Scientist: A single histidine sits among the lysines and leucines of this site on large ribosomal subunit protein eL33, from a Candidatus Bathyarchaeota archaeon. The binder is an antibody Fv, numbered sequentially along each chain.

The target is: MVKEKTEGLTYATVINFRIGLKTQKNNELLLKIPNIEDSSRAAGYIGKKVVCLLGSKKIHGKIVDVHGKNGVVRARFKKGLPGDVVGTKVLVF

The starting design is: VH: EVQLQQSGGELAKPGASVKMSCKSSGYTYPIHEDHWAKQAAGAGLEWIGYILQVLGYIAYNAAFKGKATLAADKSSSTAYMAAAALTSEDSAVYYCARRDYRGSDYWGQGTTLTVSS VL: DVLMTQAPLTLPVSLGDQASISCRSSQALDDDDFDYSLEWYLQKPGQSPALLIYKVSNRASGVPDRFSGSGSGTDFTLKISRVEAEDLGVYYCFQDVEFPLTFGGGTKLEIK

Folding the sequences together gives this model.
């Protein structure tokens, strides 16, 4: 049986900013990758590049950790992101 | 075998518009960037912009904003670039290229645009 | 815009020579936390460009190992250990870090 396994461009949905104990981390986002529902599969994305496309801007980041047990990942970006990024999609490489 | 087949060369008068096409075949991956680049005679490559159809996202080089318009038609597997208000400075070969970050890229053969006087 | 400056503009060689092409960006293309997005393309006479090197140093599929890329920050180099006739053409560096995406001005590799 041939198992399809390709590197390639995919996307994730921005769920929220990462919230610390006392403050919001404006350069860290929580992302939901389609069909990734547990932390084991989510961990396979650690180290992958992410790009947020906002109008004519390209903001780079990478997936640095899993978040919780339900397949959410945390990404760290080079720059802070505006609040209206929540609900948008980012590219995952 | 993946192919990007571009439309034939164009001869246009100043002030006219043209629309070029880039039809893909043998390609099945749904998430990709379709790029366009310009190369005037004896010159280097200049990036025009791209479309990421799955997200409806288009980026333009500011130098081509207002000159070039990018579009894609999923049902025909064809990407388009239109150029308006043509001048002799728009005479060039125009390339389409597809990138999906799967270890290779794909380029069309180029479409030559000649804008006459 | 990120300006990509290549040197030399023309590189005459004899077959079998080593060749070295430099590319300098007007700003750093990475930092410690993020990957490089520097690529090299070859456009052979009468052909479309083709990818040679991505992420600074990785050869694209089917590219011979006589091609190597290196560099960091703002300074990048493409080397060809033994030039063959099929290597002739114009080499472009390319950055995919900031919009607009930009090519270098090109380096023409030609026979002396």
């Amino acid at each position: 049986m041939v198992k399809e396994k390709t590197e390639g461009l995919t996307y994730a949905t921005v769920i929220n900013f990462r919230i610390g104990l006392k403050t919001q981390k404006n350069n860290e986002l929580l992302l939901k990758i389609p069909n990734i529902e547990d932390s084991s599969r989510a961990a396979g994305y650690i180290g992958k590049k992410v790009v947020c496309l906002l109008g004519s801007k390209k903001i780079h980041g990478k997936i640095v950790d899993v978040h919780g047990k339900n397949g959410v990942v945390r990404a760290r970006f080079k720059k802070g992101l505006p609040g209206d990024v929540v609900g948008t999609k980012v590219l995952v490489f | 075998e993946v192919q990007l087949q571009q439309s034939g060369g164009e001869l246009a008068k100043p002030g006219a518009s043209v629309k070029m096409s880039c039809k893909s075949s043998g390609y099945t991956y749904p998430i990709h960037e379709d790029h366009w680049a310009k190369q005037a005679a004896g010159a280097g490559l200049e990036w025009i912009g791209y479309i990421l159809q799955v997200l409806g996202y288009i980026a333009y080089n500011a130098a081509f904003k207002g000159k070039a318009t990018l579009a894609a038609d999923k049902s025909s597997s064809t990407a388009y670039m239109a150029a308006a208000a043509l001048t002799s400075e728009d005479s060039a070969v125009y390339y389409c290229a597809r990138r999906d970050y799967r270890g290779s890229d794909y380029w069309g053969q180029g479409t030559t645009l000649t804008v006459s006087s | 815009d990120v300006l990509m400056t290549q040197a030399p503009l023309t590189l005459p060689v004899s077959l079998g020579d080593q060749a070295s092409i430099s590319c300098r960006s007007s700003q750093a293309l990475d930092d410690d936390d993020f990957d490089y997005s520097l690529e090299w393309y070859l456009q052979k006479p009468g052909q479309s460009p083709a990818l040679l090197i991505y992420k600074v140093s990785n050869r694209a599929s089917g590219v011979p190992d006589r091609f190597s890329g290196s560099g960091s920050g703002t300074d990048f180099t493409l080397k060809i250990s033994r030039v063959e006739a099929e290597d002739l053409g114009v080499y472009y560096c390319f950055q995919d870090v900031e919009f607009p995406l930009t090519f270098g001005g090109g380096t023409k590799l030609e026979i002396k």

Colleague: Every verdict on binding comes from a predicted rating of the interface, and the structures too are computed rather than measured.

Scientist: The first candidate is heavy-chain Val54Phe + light-chain Val97Tyr. The former valine has no lasting contact, and the latter's backbone hydrogen-bonds to that histidine, target His60. What happens?

Colleague: The pair is predicted to bind better and becomes the working design. The phenylalanine rests against target Tyr11, while the tyrosine keeps the backbone bond and also lies against His60. Larger rings probably reach surface that valine cannot, though neither swap can be credited alone.

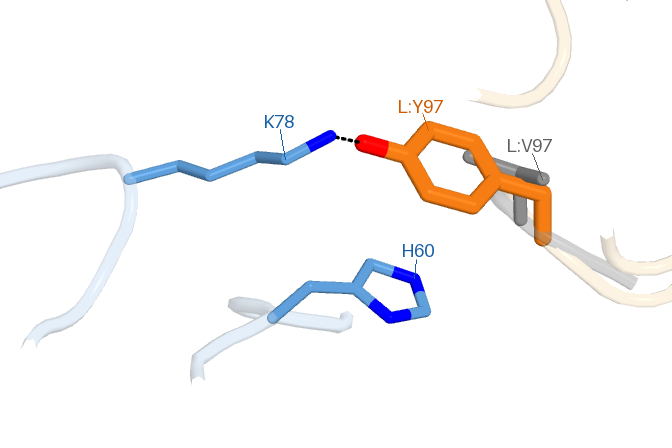
Light-chain Val97Tyr beside target His60 and Lys78, with the old side chain gray, the new one orange and target residues blue. Here and below, any dashes link polar atoms that lie close in one sampled model; the description keeps to bonds found in a majority of the models.

Scientist: What about heavy-chain Phe54Tyr, on the ring that now meets target Tyr11?

Colleague: It is expected to hurt. The ring still meets Tyr11, but the pose moves and contacts with target Gly8, Leu9 and Lys49 disappear. The added hydroxyl may be awkward to accommodate on this largely nonpolar patch.

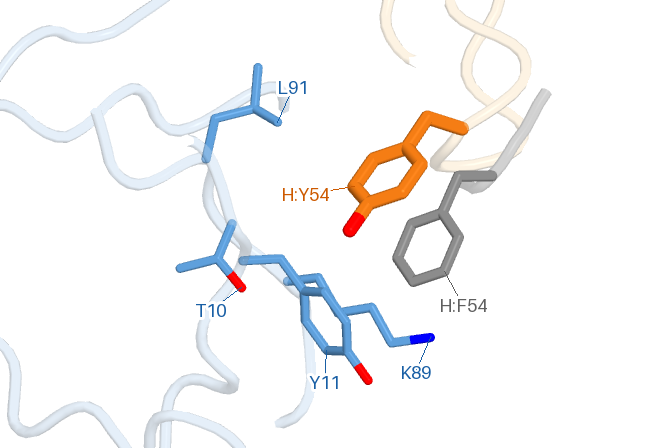
Heavy-chain Phe54Tyr with target Thr10, Tyr11, Lys89 and Leu91.

Scientist: And light-chain Asp33Thr, where the aspartate only grazes target Lys62?

Colleague: Predicted binding is about the same, so aspartate stays. The threonine bonds to Lys62 through its backbone, which needs no particular side chain.

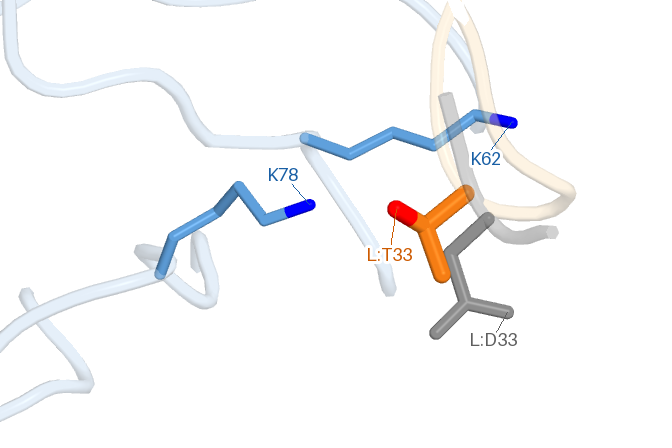
Light-chain Asp33Thr near target Lys62 and Lys78.

Scientist: Take heavy-chain Tyr57Phe + Arg102Gly. The tyrosine touches target Leu53 and hydrogen-bonds to the backbone of target Gly55, and the arginine lies against target Gly8.

Colleague: Together they are computed to be neutral, and neither is kept. In a shifted pose, phenylalanine covers target Leu53, Leu54 and Gly55, while glycine brushes target Lys5 and Thr6. Gains and losses may cancel.

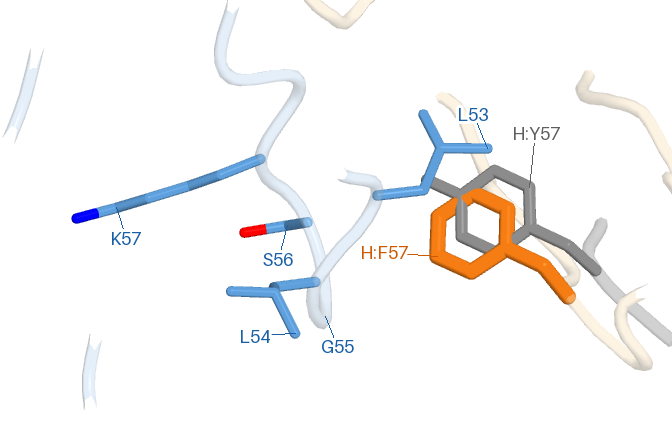
Heavy-chain Tyr57Phe beside target Leu53 through Lys57.

Scientist: How does light-chain Ser37Glu + Phe99Asn fare? The serine has no regular partner, and the phenylalanine sits against target Leu53, Lys57 and Lys58.

Colleague: That candidate is a poorer predicted binder. Glutamate finds no partner either, and asparagine trades the ring's packing for a hydrogen bond to the backbone of target Ser56. Lost nonpolar contact is a plausible cause, though the swaps aren't separated.

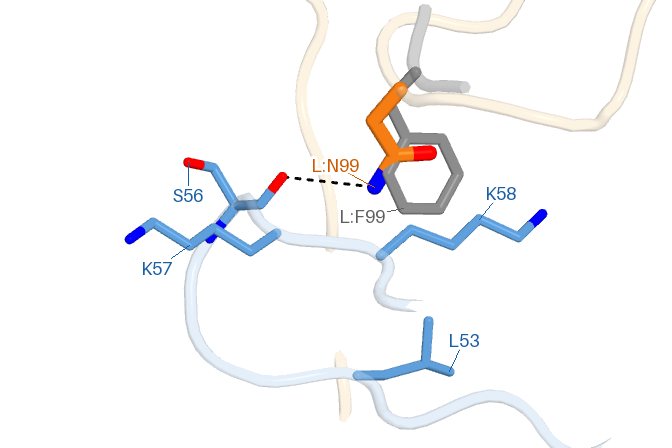
Light-chain Phe99Asn with target Leu53, Ser56, Lys57 and Lys58.

Scientist: Next is heavy-chain Leu52Tyr + light-chain Asp35Glu. The leucine contacts target Leu91, and the aspartate target Lys49.

Colleague: It is predicted to bind far worse. No reliable pose emerges, so there are no new contacts to explain why.

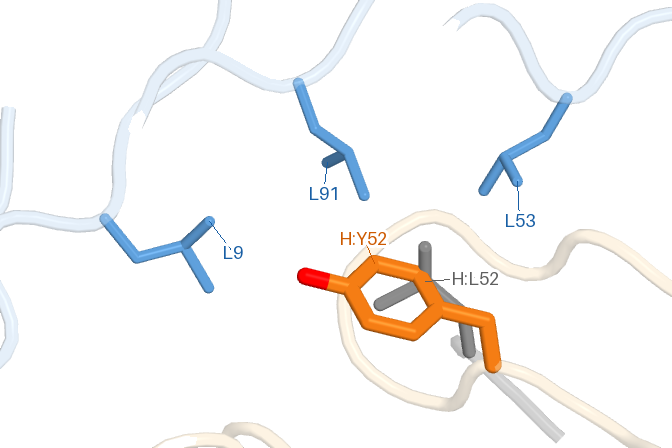
Heavy-chain Leu52Tyr with target Leu9, Leu53 and Leu91.

Scientist: What of heavy-chain Tyr29Gly + Asp100Gly + light-chain Leu29Ile + Phe34Asp? The tyrosine bonds to the backbone of target Leu9, which the aspartate grazes. The leucine has no steady partner, and the phenylalanine brushes target Lys62.

Colleague: The prediction hardly changes, and the working design stands. The pose moves, and none of the new residues holds a contact, suggesting that the old side chains contribute little here.

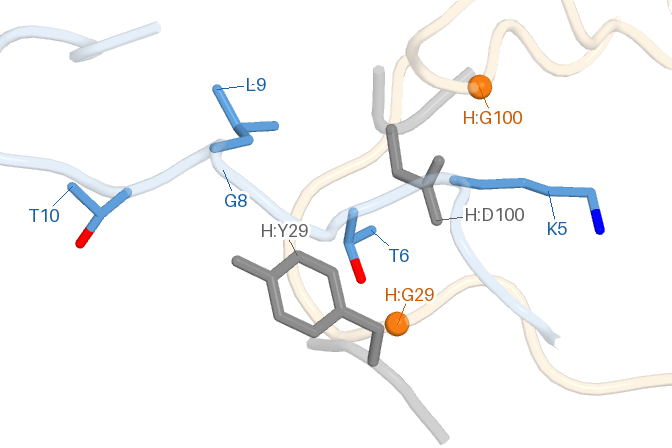
Heavy-chain Tyr29Gly + Asp100Gly near target Lys5, Thr6, Gly8, Leu9 and Thr10.

Scientist: Consider heavy-chain Ile31Val + Tyr57Phe + light-chain Ser37Tyr + Glu98Asp. The isoleucine touches target Leu9 and Thr10, the old tyrosine meets target Leu53 and Gly55, and neither light-chain residue has a lasting contact.

Colleague: This is expected to be a stronger binder, and all four swaps enter the working design. The pose shifts, with valine on target Thr6 and Leu9 and phenylalanine along target Leu53 to Gly55. The new tyrosine reaches target His60, and the aspartate hydrogen-bonds to the backbone of target Lys58. Engaging idle light-chain positions may explain the gain, but no swap is isolated.

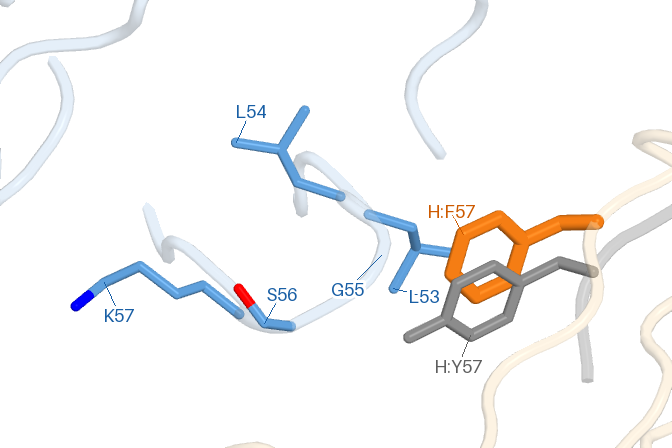
Heavy-chain Tyr57Phe with target Leu53 through Lys57.

Scientist: Heavy-chain Leu52 still touches target Leu91. What does Leu52Phe do?

Colleague: It makes no clear predicted difference, so leucine remains. The ring adds target Leu53, but contacts elsewhere with target Lys78 and Lys89 drop away, perhaps offsetting that.

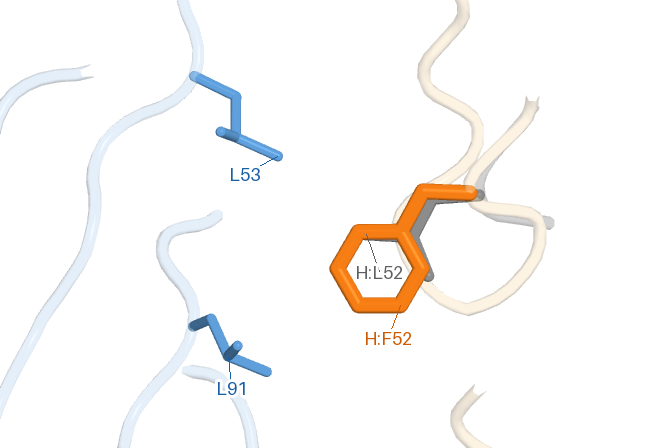
Heavy-chain Leu52Phe beside target Leu53 and Leu91.

Scientist: Then comes heavy-chain Tyr29Ala + Gln53Pro + Asp100Gly + light-chain Asp32Leu. The tyrosine now touches target Lys5 and Thr6, bonding to the latter's backbone. The other heavy-chain residues lack steady partners, and the light-chain aspartate meets target Lys78.

Colleague: Expected binding stays level, and the set isn't adopted. Leucine spreads across target Gly61, Lys62, Arg76, Phe77 and Lys78, while the new heavy-chain residues hold nothing. A gain on one chain could be masking a loss on the other.

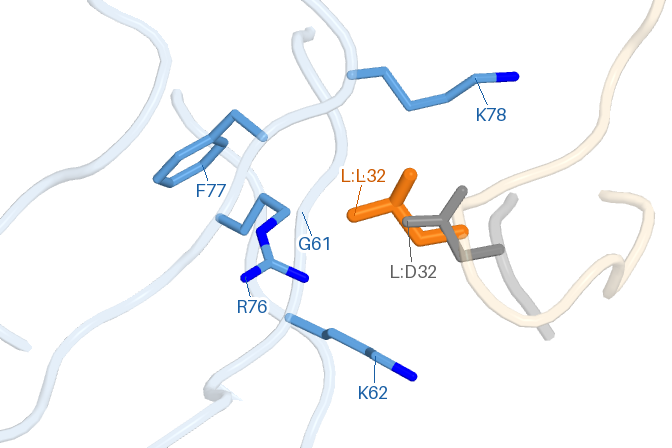
Light-chain Asp32Leu with target Gly61, Lys62, Arg76, Phe77 and Lys78.

Scientist: And heavy-chain Tyr50Arg, where the tyrosine just skims target Leu53?

Colleague: It is computed to be strongly unfavorable. Arginine skims Leu53 too, so direct contact doesn't explain it. Bonds elsewhere to target Thr6, Glu7 and Lys58 vanish. Perhaps the tyrosine supports the binding loops, or positive charge suits this lysine-rich face poorly.

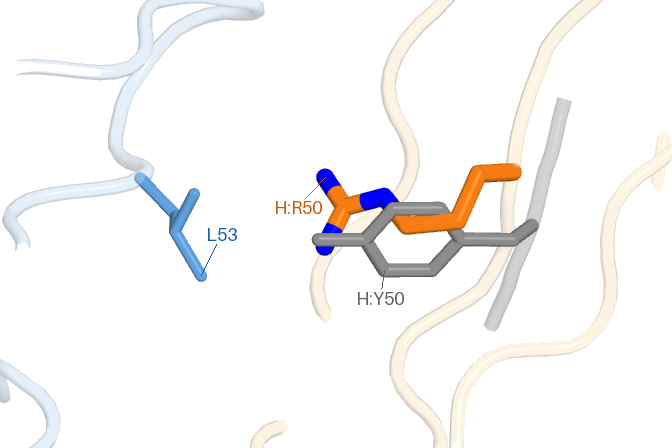
Heavy-chain Tyr50Arg near target Leu53.

Scientist: Light-chain Asp31 lies against target Lys49 and forms a salt bridge with it. How about Asp31Thr?

Colleague: A weaker binder is expected. Threonine touches target His60 instead and cannot pair with a charge. Other salt bridges form, but apparently they don't compensate.

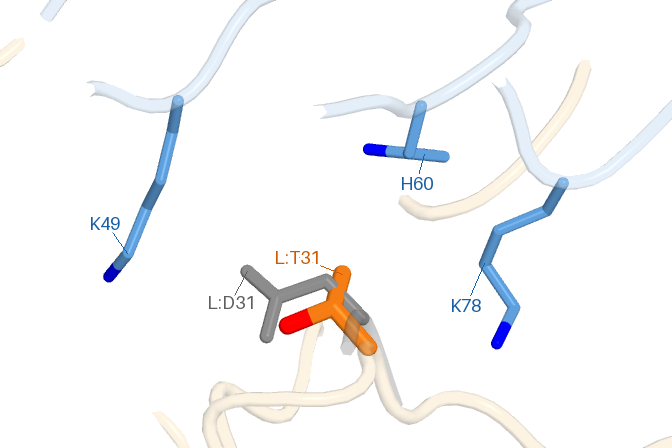
Light-chain Asp31Thr with target Lys49, His60 and Lys78.

Scientist: Now take heavy-chain Phe54Gly + Arg102Asp + light-chain Asp35Gly + Tyr97Lys. The phenylalanine covers target Tyr11 and Leu91, the arginine pairs with target Glu7, the aspartate pairs with target Lys49, and the tyrosine holds target His60 and Lys78.

Colleague: That is a much poorer predicted binder. The pose changes, and those positions keep glancing contacts at most. Removing rings and salt bridges together probably strips away too much, though the blame can't be divided.

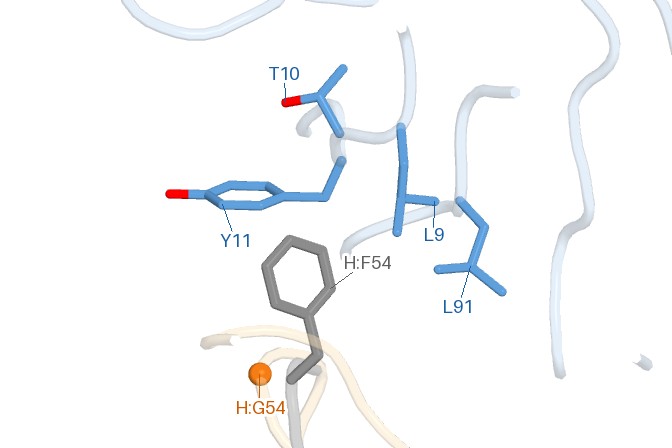
Heavy-chain Phe54Gly with target Leu9, Thr10, Tyr11 and Leu91.

Scientist: What about light-chain Asp32Leu alone, replacing the aspartate against target Lys78?

Colleague: It is expected to help and joins the working design. Leucine again spans target Gly61, Lys62 and Arg76 to Lys78, while light-chain Asp30 and Asp33 gain salt bridges to target Lys78 and Lys49, respectively. Lysine and arginine have long hydrocarbon stems, so leucine probably settles against those while neighboring acids meet charged tips. This also suggests that its earlier heavy-chain companions, taken together, carry a cost.

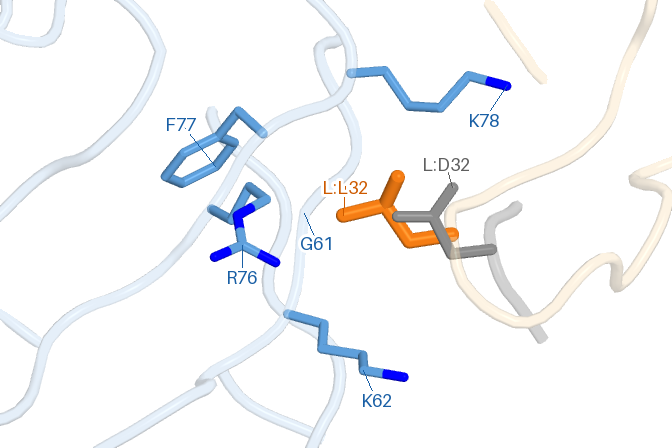
Light-chain Asp32Leu beside target Gly61, Lys62, Arg76, Phe77 and Lys78.

Scientist: How does heavy-chain Tyr29Gln + Gly103Tyr compare? Here the tyrosine only grazes target Leu9, and the glycine has no regular contact.

Colleague: It is predicted to bind about as well, and isn't kept. Glutamine brushes target Thr6 and the new tyrosine finds no partner, so both seem peripheral.

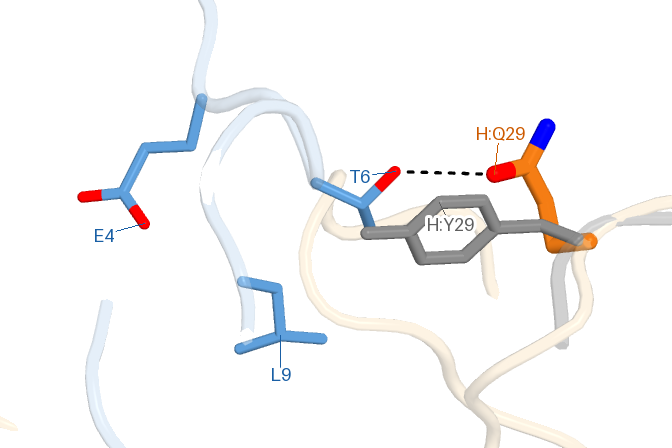
Heavy-chain Tyr29Gln near target Glu4, Thr6 and Leu9.

Scientist: And heavy-chain Gly103Tyr by itself, at that unengaged position?

Colleague: Again the computed effect is neutral, and glycine stays. Light-chain Asp98 gains a salt bridge to target Lys57, but the ring holds no contact, so its bulk presumably goes unused.

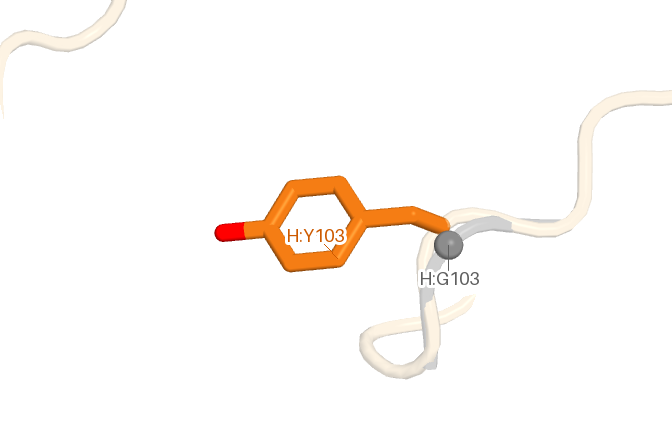
Heavy-chain Gly103Tyr, with no target residue near enough to draw.

Scientist: Consider heavy-chain Tyr101Met + Arg102Thr + light-chain Leu32Phe + Tyr97Leu. The heavy-chain tyrosine rests on target Leu9 and Leu91, and the arginine now lacks a steady partner. The leucine occupies the patch around target Phe77, and the light-chain tyrosine holds target His60.

Colleague: The combination is expected to hurt badly. Methionine meets target Leu9 and Phe93, threonine skims target Glu4 and Thr6, phenylalanine covers the patch except target Gly61, and leucine retains His60. Light-chain Asp33 loses its bridge to target Lys49, and light-chain Lys55 comes close to that like charge. Repulsion and the missing tyrosine rings may contribute, but the contacts don't single out a cause.

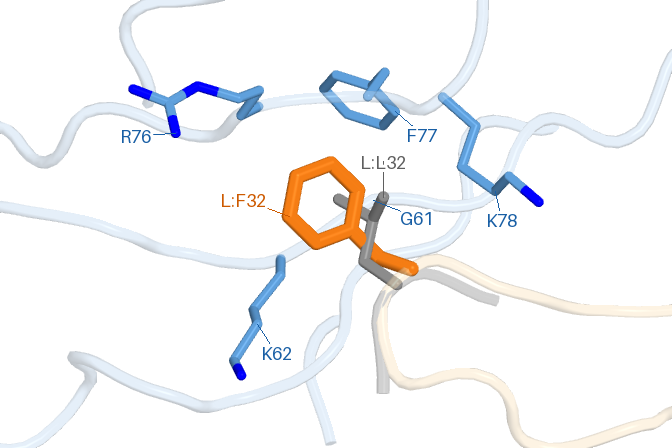
Light-chain Leu32Phe with target Gly61, Lys62, Arg76, Phe77 and Lys78.

Scientist: What about heavy-chain Pro30Leu + Leu55Ile? The proline grazes target Lys5, and the leucine contacts target Tyr11, Lys89 and Leu91.

Colleague: Predicted binding holds steady, so the working design is unchanged. The new leucine only brushes target Lys5 and Thr6, and isoleucine keeps its predecessor's partners, probably because it is similarly sized and nonpolar.

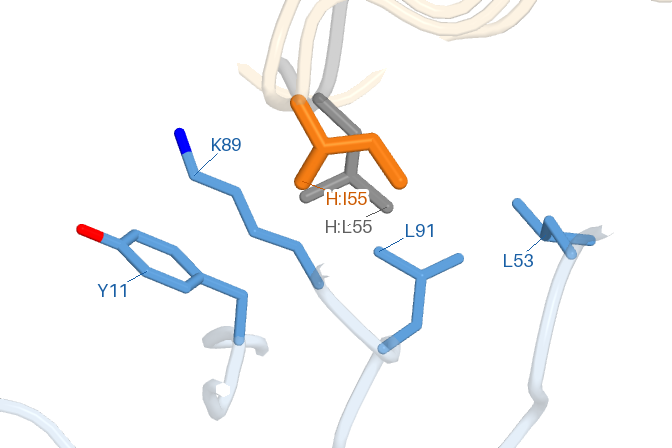
Heavy-chain Leu55Ile with target Tyr11, Leu53, Lys89 and Leu91.

Scientist: Which design comes out best overall?

Colleague: The one carrying heavy-chain Ile31Val + Val54Phe + Tyr57Phe + light-chain Asp32Leu + Ser37Tyr + Val97Tyr + Glu98Asp. It is predicted to bind far better than the start, with a confidently modelled interface.

Its sequence is: VH: EVQLQQSGGELAKPGASVKMSCKSSGYTYPVHEDHWAKQAAGAGLEWIGYILQFLGFIAYNAAFKGKATLAADKSSSTAYMAAAALTSEDSAVYYCARRDYRGSDYWGQGTTLTVSS VL: DVLMTQAPLTLPVSLGDQASISCRSSQALDDLDFDYYLEWYLQKPGQSPALLIYKVSNRASGVPDRFSGSGSGTDFTLKISRVEAEDLGVYYCFQDYDFPLTFGGGTKLEIK

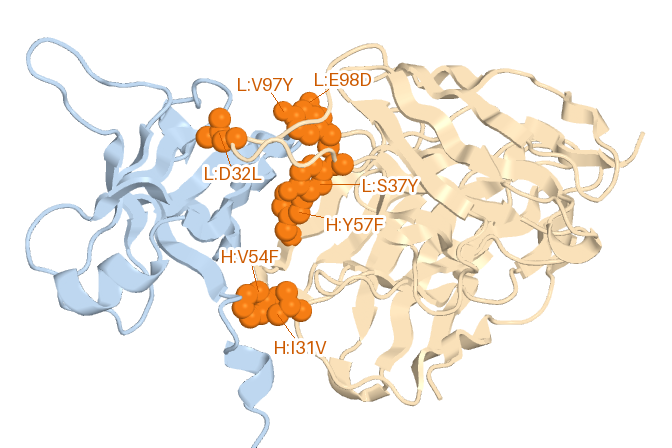
The whole final complex, with the target pale blue, the binder pale orange and side chains that differ from the start as orange spheres.

Scientist: So what does this target want from a binder?

Colleague: The predictions favor nonpolar packing alongside acids that meet its lysines. Heavy-chain Phe54, Leu55 and Tyr101 cover the patch formed by target Leu9, Tyr11 and Leu91, while heavy-chain Phe57 and light-chain Phe99 put rings against target Leu53. Light-chain Tyr37 and Tyr97 do likewise at target His60, though both arrive in combined swaps.

Light-chain Asp30, Asp31, Asp33, Asp35 and Asp96 supply salt bridges among target Lys49, Lys58, Lys62 and Lys78. Yet a basic surface needn't want acid everywhere: leucine at light-chain position 32 is the one predicted gain traced to a single swap.

Heavy-chain positions 29 and 103 look tolerant. The predictions disfavor tyrosine in place of heavy-chain Phe54, arginine at heavy-chain position 50 and threonine in place of light-chain Asp31. Less certainly, since the evidence comes from combinations, they also argue against removing the rings at heavy-chain positions 54 and 101 or light-chain positions 97 and 99.